The target is an SCP2 sterol-binding domain-containing protein from Bacillaceae.

Target sequence: MMNKAVNSFLMAVKEQGQLQPLLESADLRLSLITEEQTIQLVFKNGVASVTYGTEIEPTMYSICGDADDITRLLRGSERLRTLQKGGFLKVSAPLRMALLLESIFYLAKPDRALVS

Starting minibinder sequence: EGRRRSLERYLRKLEKLFRKVKDKGNREIIEFLYESAKEMLSEGSEEAEEEGEAIIEMMELFVN

Computed backbone of the complex, before any changes:
Amino acid sequence: MMNKAVNSFLMAVKEQGQLQPLLESADLRLSLITEEQTIQLVFKNGVASVTYGTEIEPTMYSICGDADDITRLLRGSERLRTLQKGGFLKVSAPLRMALLLESIFYLAKPDRALVS
Amino acid sequence: EGRRRSLERYLRKLEKLFRKVKDKGNREIIEFLYESAKEMLSEGSEEAEEEGEAIIEMMELFVN
């Protein structure tokens, strides 16, 4: 469903060394909650990774919405604040974390290589 | 008032940071952050200063 978008996002941030300062500042675990599943993005030591299934840990930060809107966020098609203000995503995070996450998701641009 | 001068100081700091970045990849990042900060500060809300501070902190990561 959104697994392809997650993998593309993780690859994009891994390959874009210039995003490292933002990734290193994150140091957090974020729940992405959809109608079909919950996954967690883990930002630790400048590395972004994903956890699936029953090994999900409680988190303080979450983004809740439809799988399609979470996919848009991961692809950098829309800014997090745009999706939040439009009512498509519900964000539970402090403002500083939300702005940091917005920057990471929007600047990763995993689809830039697909445009020709 | 002192808050208005604080906002002007933030804008000058943002512009200075923007001018320091020559790397093409970092320039795109700094440009996004710079435009985001200008948007927030132009709204004039009480949260705008906190948002601007957060964005400046992120921009400073790319100047060291």

All structures and changes in binding described here were predicted by computation, not measured.

The first variant put threonine in place of the binder's Ser36, which grazed target Arg79 from helix 2, and leucine in place of Met58, which rested on target Leu22, Leu99 and Leu100 from helix 3. Its estimated affinity was close to that of the starting design, which remained the running best. Thr36 hydrogen-bonded to Arg79, while Leu58 kept only Leu100. New packing elsewhere against target Leu99 and Glu102 may have offset the loss.

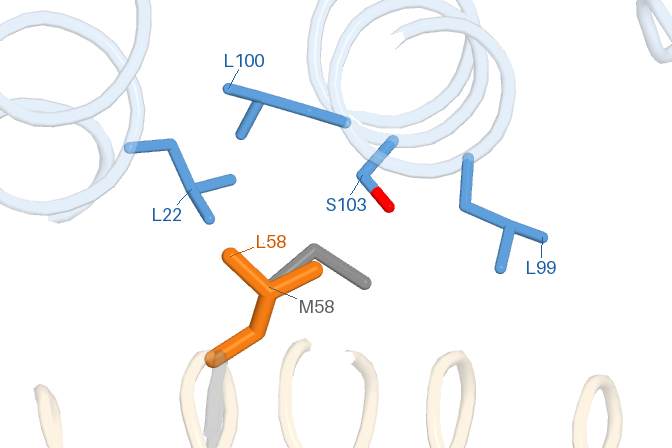
Leucine in place of Met58 beside target Leu22, Leu99 and Leu100, with the old side chain gray, the new one orange and target residues blue. Here and below, any dashes link polar atoms that lie close in one sampled model; only those that persist from model to model count as bonds in the text.

Next came isoleucine in place of Glu43, which brushed target Lys85 from helix 2, and glutamate in place of Leu61, which lay against target Pro21 and Leu22 from helix 3. Predicted binding was worse than that of the running best. No reliable complex emerged, but a charge on that nonpolar patch was plausibly costly.

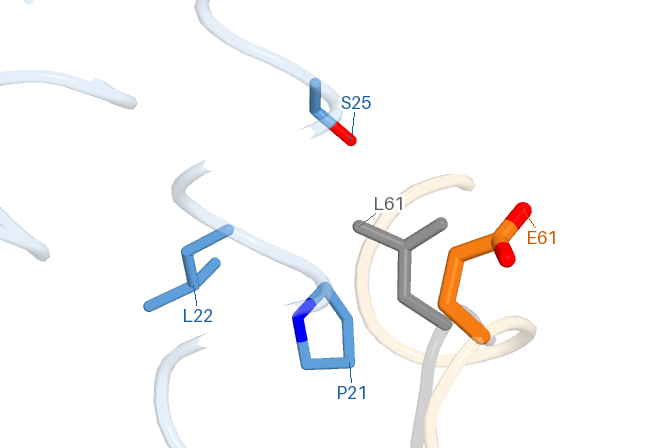
Glutamate in place of Leu61, near target Pro21, Leu22 and Ser25.

Lysine in place of Leu33, a helix 2 residue just reaching target Ser103, was paired with aspartate in place of Glu50, which leaned on target Leu95 from helix 3. Computed binding deteriorated. Lys33 hydrogen-bonded to Ser103, but Asp50 made no lasting contact, and binder Met40 and Glu51 left target Arg81 and Leu99, respectively. The lost packing apparently outweighed the new bond.

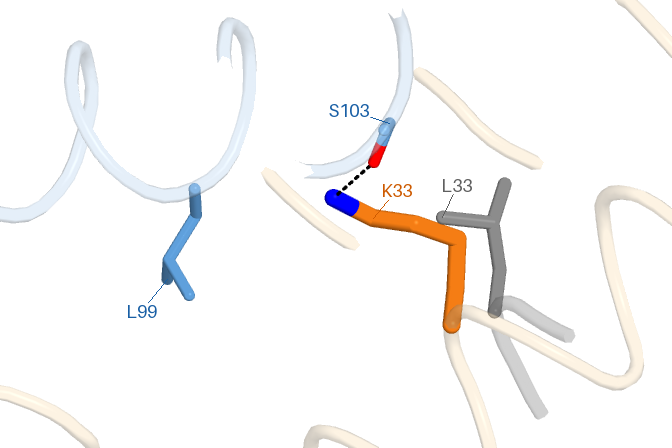
Lysine in place of Leu33, near target Leu99 and Ser103.

Another variant carried glutamate in place of Asn26, a loop residue skimming target Gln18, and alanine in place of Phe32, whose ring extended from helix 2 onto target Arg79, Ser103, Tyr106 and Leu107. Binding was predicted to be severely impaired. The binder could not be placed reliably; losing the ring's broad surface was the likelier cause, though neither substitution was tested alone.

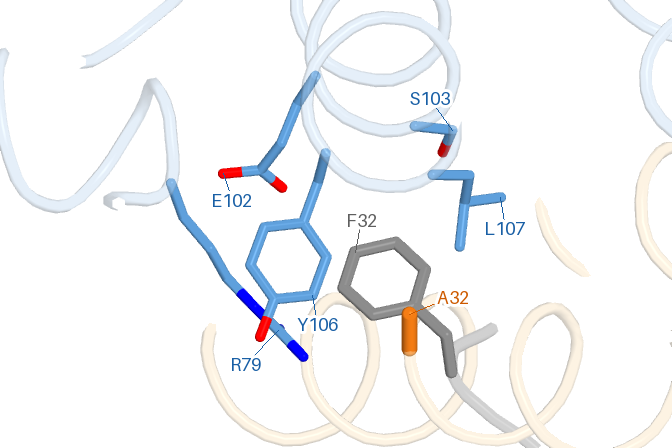
Alanine in place of Phe32, near target Arg79, Ser103, Tyr106 and Leu107.

Leucine went in place of Ile29, which met target Gln18, Leu19 and Leu107 from helix 2, and phenylalanine in place of Glu57, which formed a salt bridge from helix 3 to target Arg96. Modeling suggested that the binder lost affinity. Its position was uncertain, so either the reshaped side chain at 29 or the missing charge at 57 could have been responsible.

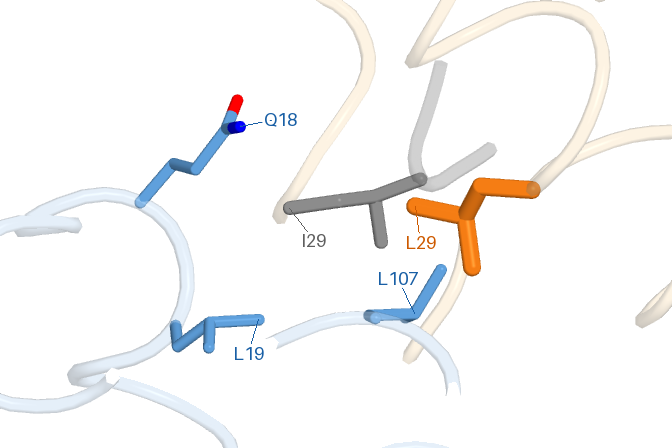
Leucine in place of Ile29, near target Gln18, Leu19 and Leu107.

Arginine in place of Phe32, the ring beside target Tyr106 and Leu107, came with glutamine in place of Glu53, a helix 3 residue without a consistent target partner. This form was expected to grip the target far less tightly. It gave no dependable structure, but a flexible, charged side chain was probably a poor stand-in for a flat, hydrophobic one.

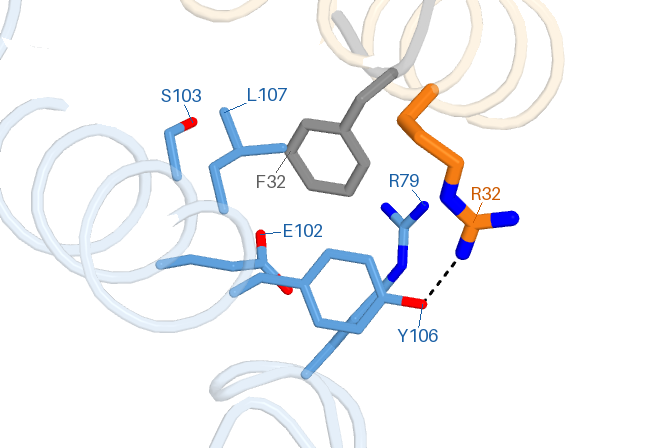
Arginine in place of Phe32, near target Arg79, Ser103, Tyr106 and Leu107.

The next variant had histidine in place of Glu43, at the edge of target Lys85, and valine in place of Phe62, which covered target Pro21 and Leu22 from helix 3. Its estimated affinity was lower than that of the running best. The contacts were unresolved, although valine may have been too small to cover that patch.

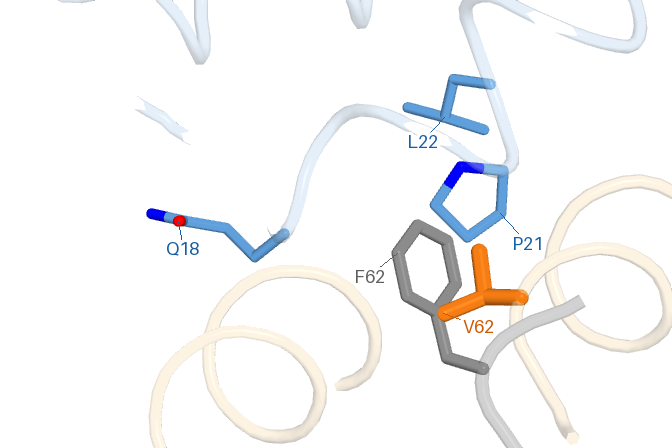
Valine in place of Phe62, near target Gln18, Pro21 and Leu22.

Valine was then tried alone in place of Ile29, the neighbor of target Gln18, Leu19 and Leu107. Predicted binding was on par with the running best, and the substitution was not kept. One carbon smaller, Val29 lost Leu19 but held Gln18 and Leu107, suggesting that the Leu19 contact contributed little.

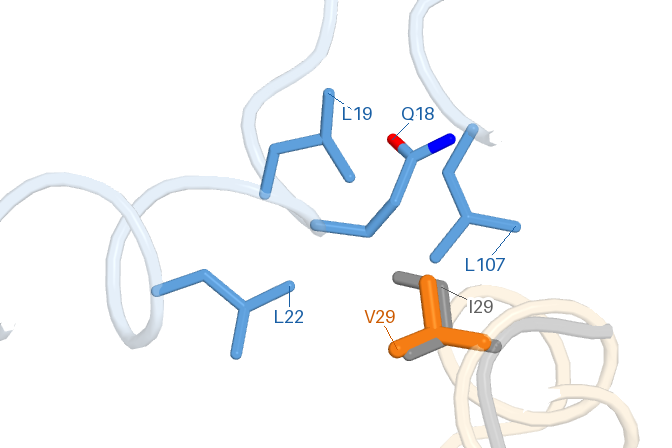
Valine in place of Ile29, near target Gln18, Leu19 and Leu107.

Aspartate in place of Ser36, which lightly touched target Arg79, accompanied glutamine in place of Glu57, the salt-bridge partner of target Arg96. Computed binding was essentially unchanged, and neither was adopted. Asp36 formed salt bridges with target Arg79 and Arg81, and Gln57 hydrogen-bonded to Arg96. However, Asp36 sat near the like-charged target Glu102, while binder Phe32, Glu39 and Glu50 lost target Ser103, Arg79 and Leu95, respectively. Gains and costs seemingly canceled.

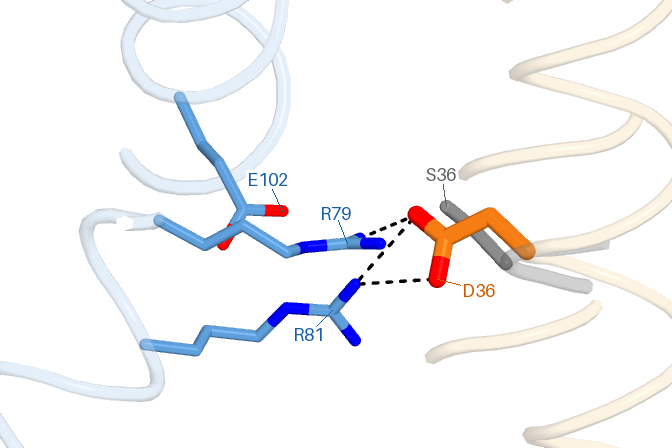
Aspartate in place of Ser36, near target Arg79, Arg81 and Glu102.

Glutamate in place of Leu61 and asparagine in place of Phe62 altered adjacent residues that sat on target Pro21 and Leu22. Binding was predicted to be greatly impaired. No trustworthy arrangement was found, but polar groups are costly to pull out of water, and those nonpolar target side chains presumably offered little in return.

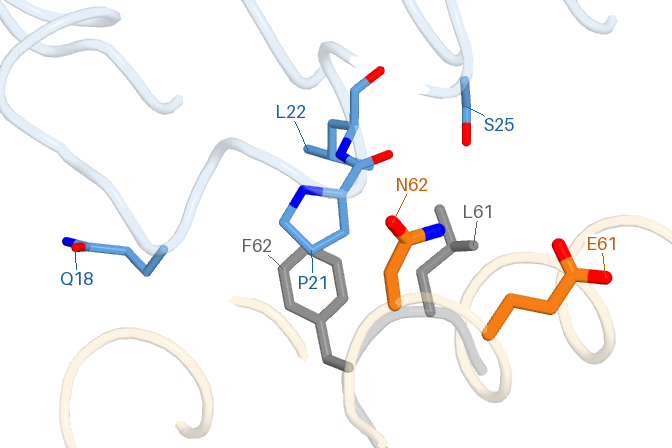
Glutamate in place of Leu61 and asparagine in place of Phe62, overlaid on the earlier design's pose near target Gln18, Pro21, Leu22 and Ser25.

The same pair over target Pro21 and Leu22 next received isoleucine in place of Leu61 and lysine in place of Phe62. Modeling suggested a large loss of affinity and left the binding geometry unsettled. Because isoleucine remained hydrophobic, lysine was the stronger suspect, although the altered branching at 61 may also have mattered.

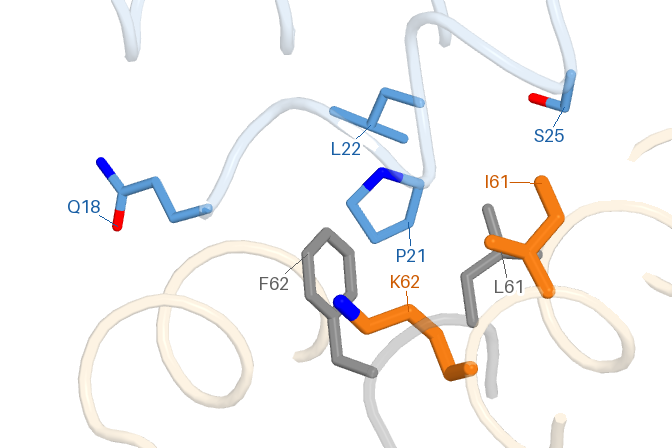
Isoleucine in place of Leu61 and lysine in place of Phe62, near target Pro21 and Leu22.

Threonine in place of Ser36, on the fringe of target Arg79, returned with isoleucine in place of Met40, which pressed on target Arg81 from helix 2. This form was expected to grip more tightly and became the running best. Thr36 hydrogen-bonded to Arg79, Ile40 only brushed target Arg81 and Leu99, and binder Glu47 gained packing against target Leu95. Threonine had brought no net gain alongside Leu58, so the benefit may have depended on Ile40 or on retaining Met58.

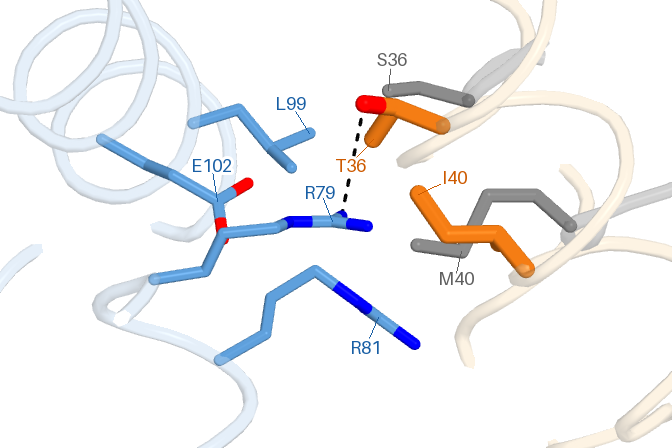
Threonine in place of Ser36 and isoleucine in place of Met40, near target Arg79, Arg81, Leu99 and Glu102.

On that background, glutamine went in place of Glu50, which contacted target Leu95, and serine in place of Met58, which spanned target Leu22, Leu99 and Leu100. Estimated affinity was lower than that of the running best. Neither new residue held a stable contact, and binder Glu51 lost a salt bridge to target Arg81. Serine was probably too short and polar for a cluster where leucine had been tolerated.

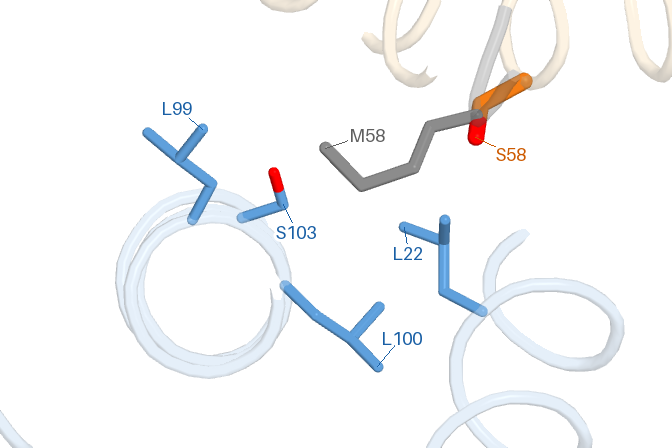
Serine in place of Met58, near target Leu22, Leu99 and Leu100.

Isoleucine in place of Leu33, which skimmed target Ser103, was combined with aspartate in place of Glu51, a helix 3 residue that paired with target Arg81 and lay along Leu95 and Leu99. Predicted binding was worse than that of the running best. Ile33 still only grazed Ser103, and Asp51 kept just Leu95. Binder Ile40 settled onto Leu99, but Glu47 and Glu50 left Leu95 and Met58 left target Leu22, suggesting a looser helix 3.

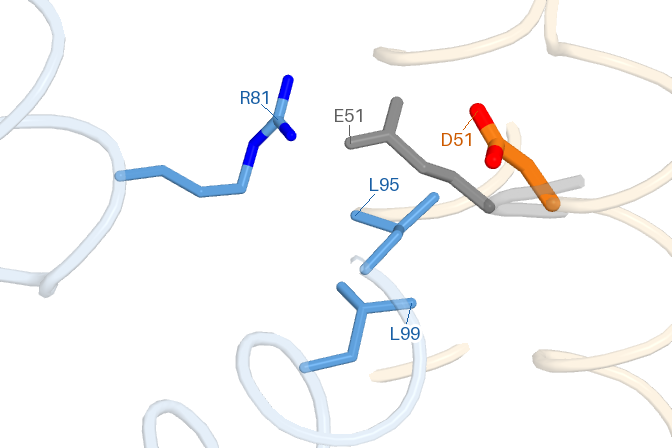
Aspartate in place of Glu51, near target Arg81, Leu95 and Leu99.

Aspartate in place of Glu51, the partner of target Arg81, Leu95 and Leu99, was then tested alone. Relative to the running best, computed binding deteriorated. The salt bridge and Leu99 contact again disappeared, as did the packing of binder Glu47 and Glu50 against Leu95. With the charge unchanged, glutamate's extra reach appeared to be what mattered.

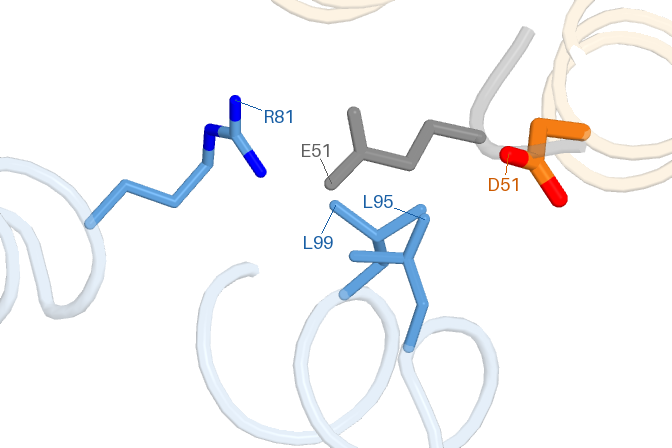
Aspartate alone in place of Glu51, near target Arg81, Leu95 and Leu99.

Proline in place of Asn26, the loop residue just reaching target Gln18, came with tyrosine in place of Phe62, which rested on target Pro21 and Leu22. Binding was predicted to improve, and both were carried forward. Pro26 nestled against Gln18 and may have stiffened the loop. Tyr62 kept the ring's packing and added a hydrogen bond to the Gln18 backbone. Either could have explained the gain.

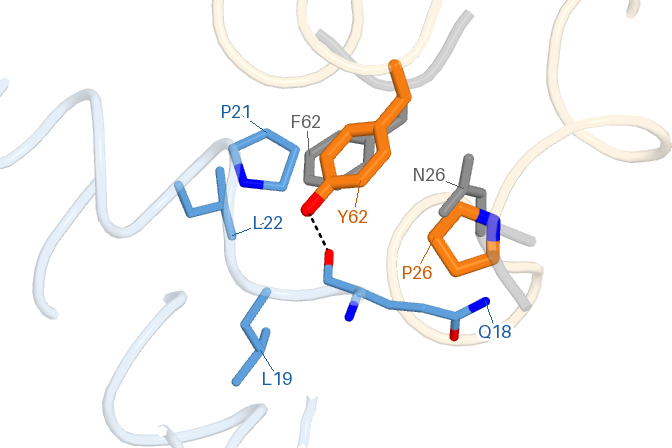
Proline in place of Asn26 and tyrosine in place of Phe62, near target Gln18, Leu19, Pro21 and Leu22.

Tryptophan went in place of Thr36, which in the running best made only glancing contact with target Arg79 and Glu102. Modeling suggested a large gain in affinity, and the substitution was kept. Trp36 lay against target Leu99, Glu102 and Ser103, probably filling space that serine, threonine and aspartate left open. That packing apparently outweighed the loss of salt bridges from binder Glu39 to target Arg79 and from binder Glu43 to target Arg81 and Lys85.

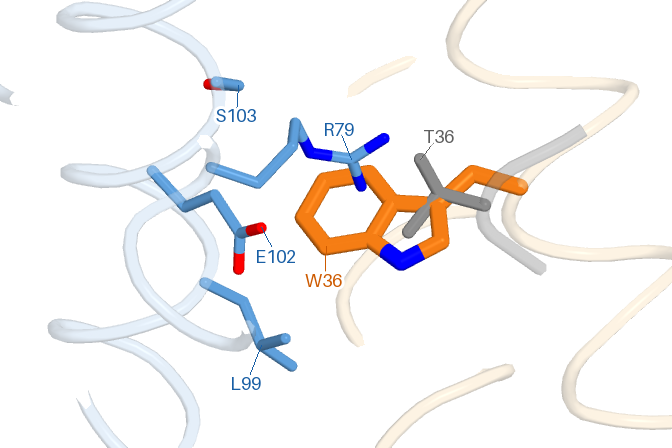
Tryptophan in place of Thr36, near target Arg79, Leu99, Glu102 and Ser103.

This variant, carrying Pro26, Trp36, Ile40 and Tyr62, was the best overall. It had a confidently modeled interface and was predicted to bind far better than the starting design.

Final sequence: EGRRRSLERYLRKLEKLFRKVKDKGPREIIEFLYEWAKEILSEGSEEAEEEGEAIIEMMELYVN

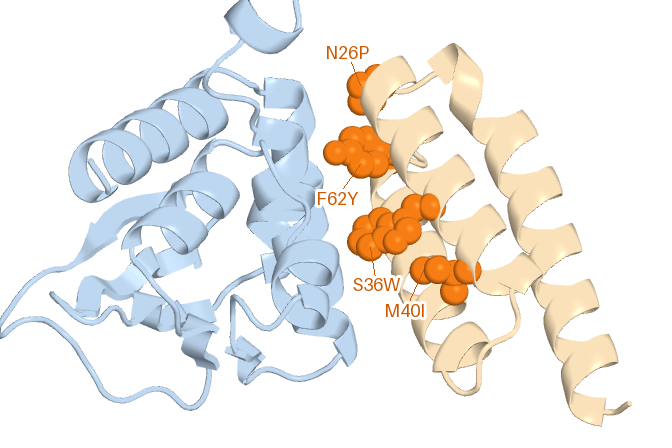
The final complex, with the target pale blue, the binder pale orange and side chains that differ from the start as orange spheres.

The predictions favored a binder that covered this target's helices with large hydrophobic side chains. On helix 2, that meant Phe32 against target Tyr106 and Leu107, Trp36 against target Leu99, Glu102 and Ser103, and isoleucine or valine at 29. On helix 3, it meant a long nonpolar residue such as Met58 among the target's leucines, with Leu61 and an aromatic residue at 62 over target Pro21 and Leu22. Tyr62 and Pro26 were favored together around target Gln18.

Glutamates completed the modeled interface: binder Glu51 reached target Arg81, Glu50 rested on target Leu95, and Glu53 and Glu57 paired with target Arg96. The predictions argued directly against shortening Glu51. Less directly, since those substitutions came in pairs, they argued against small, polar or charged replacements for the hydrophobic surfaces at 32, 58, 61 and 62, and against trading established packing for a new hydrogen bond or salt bridge.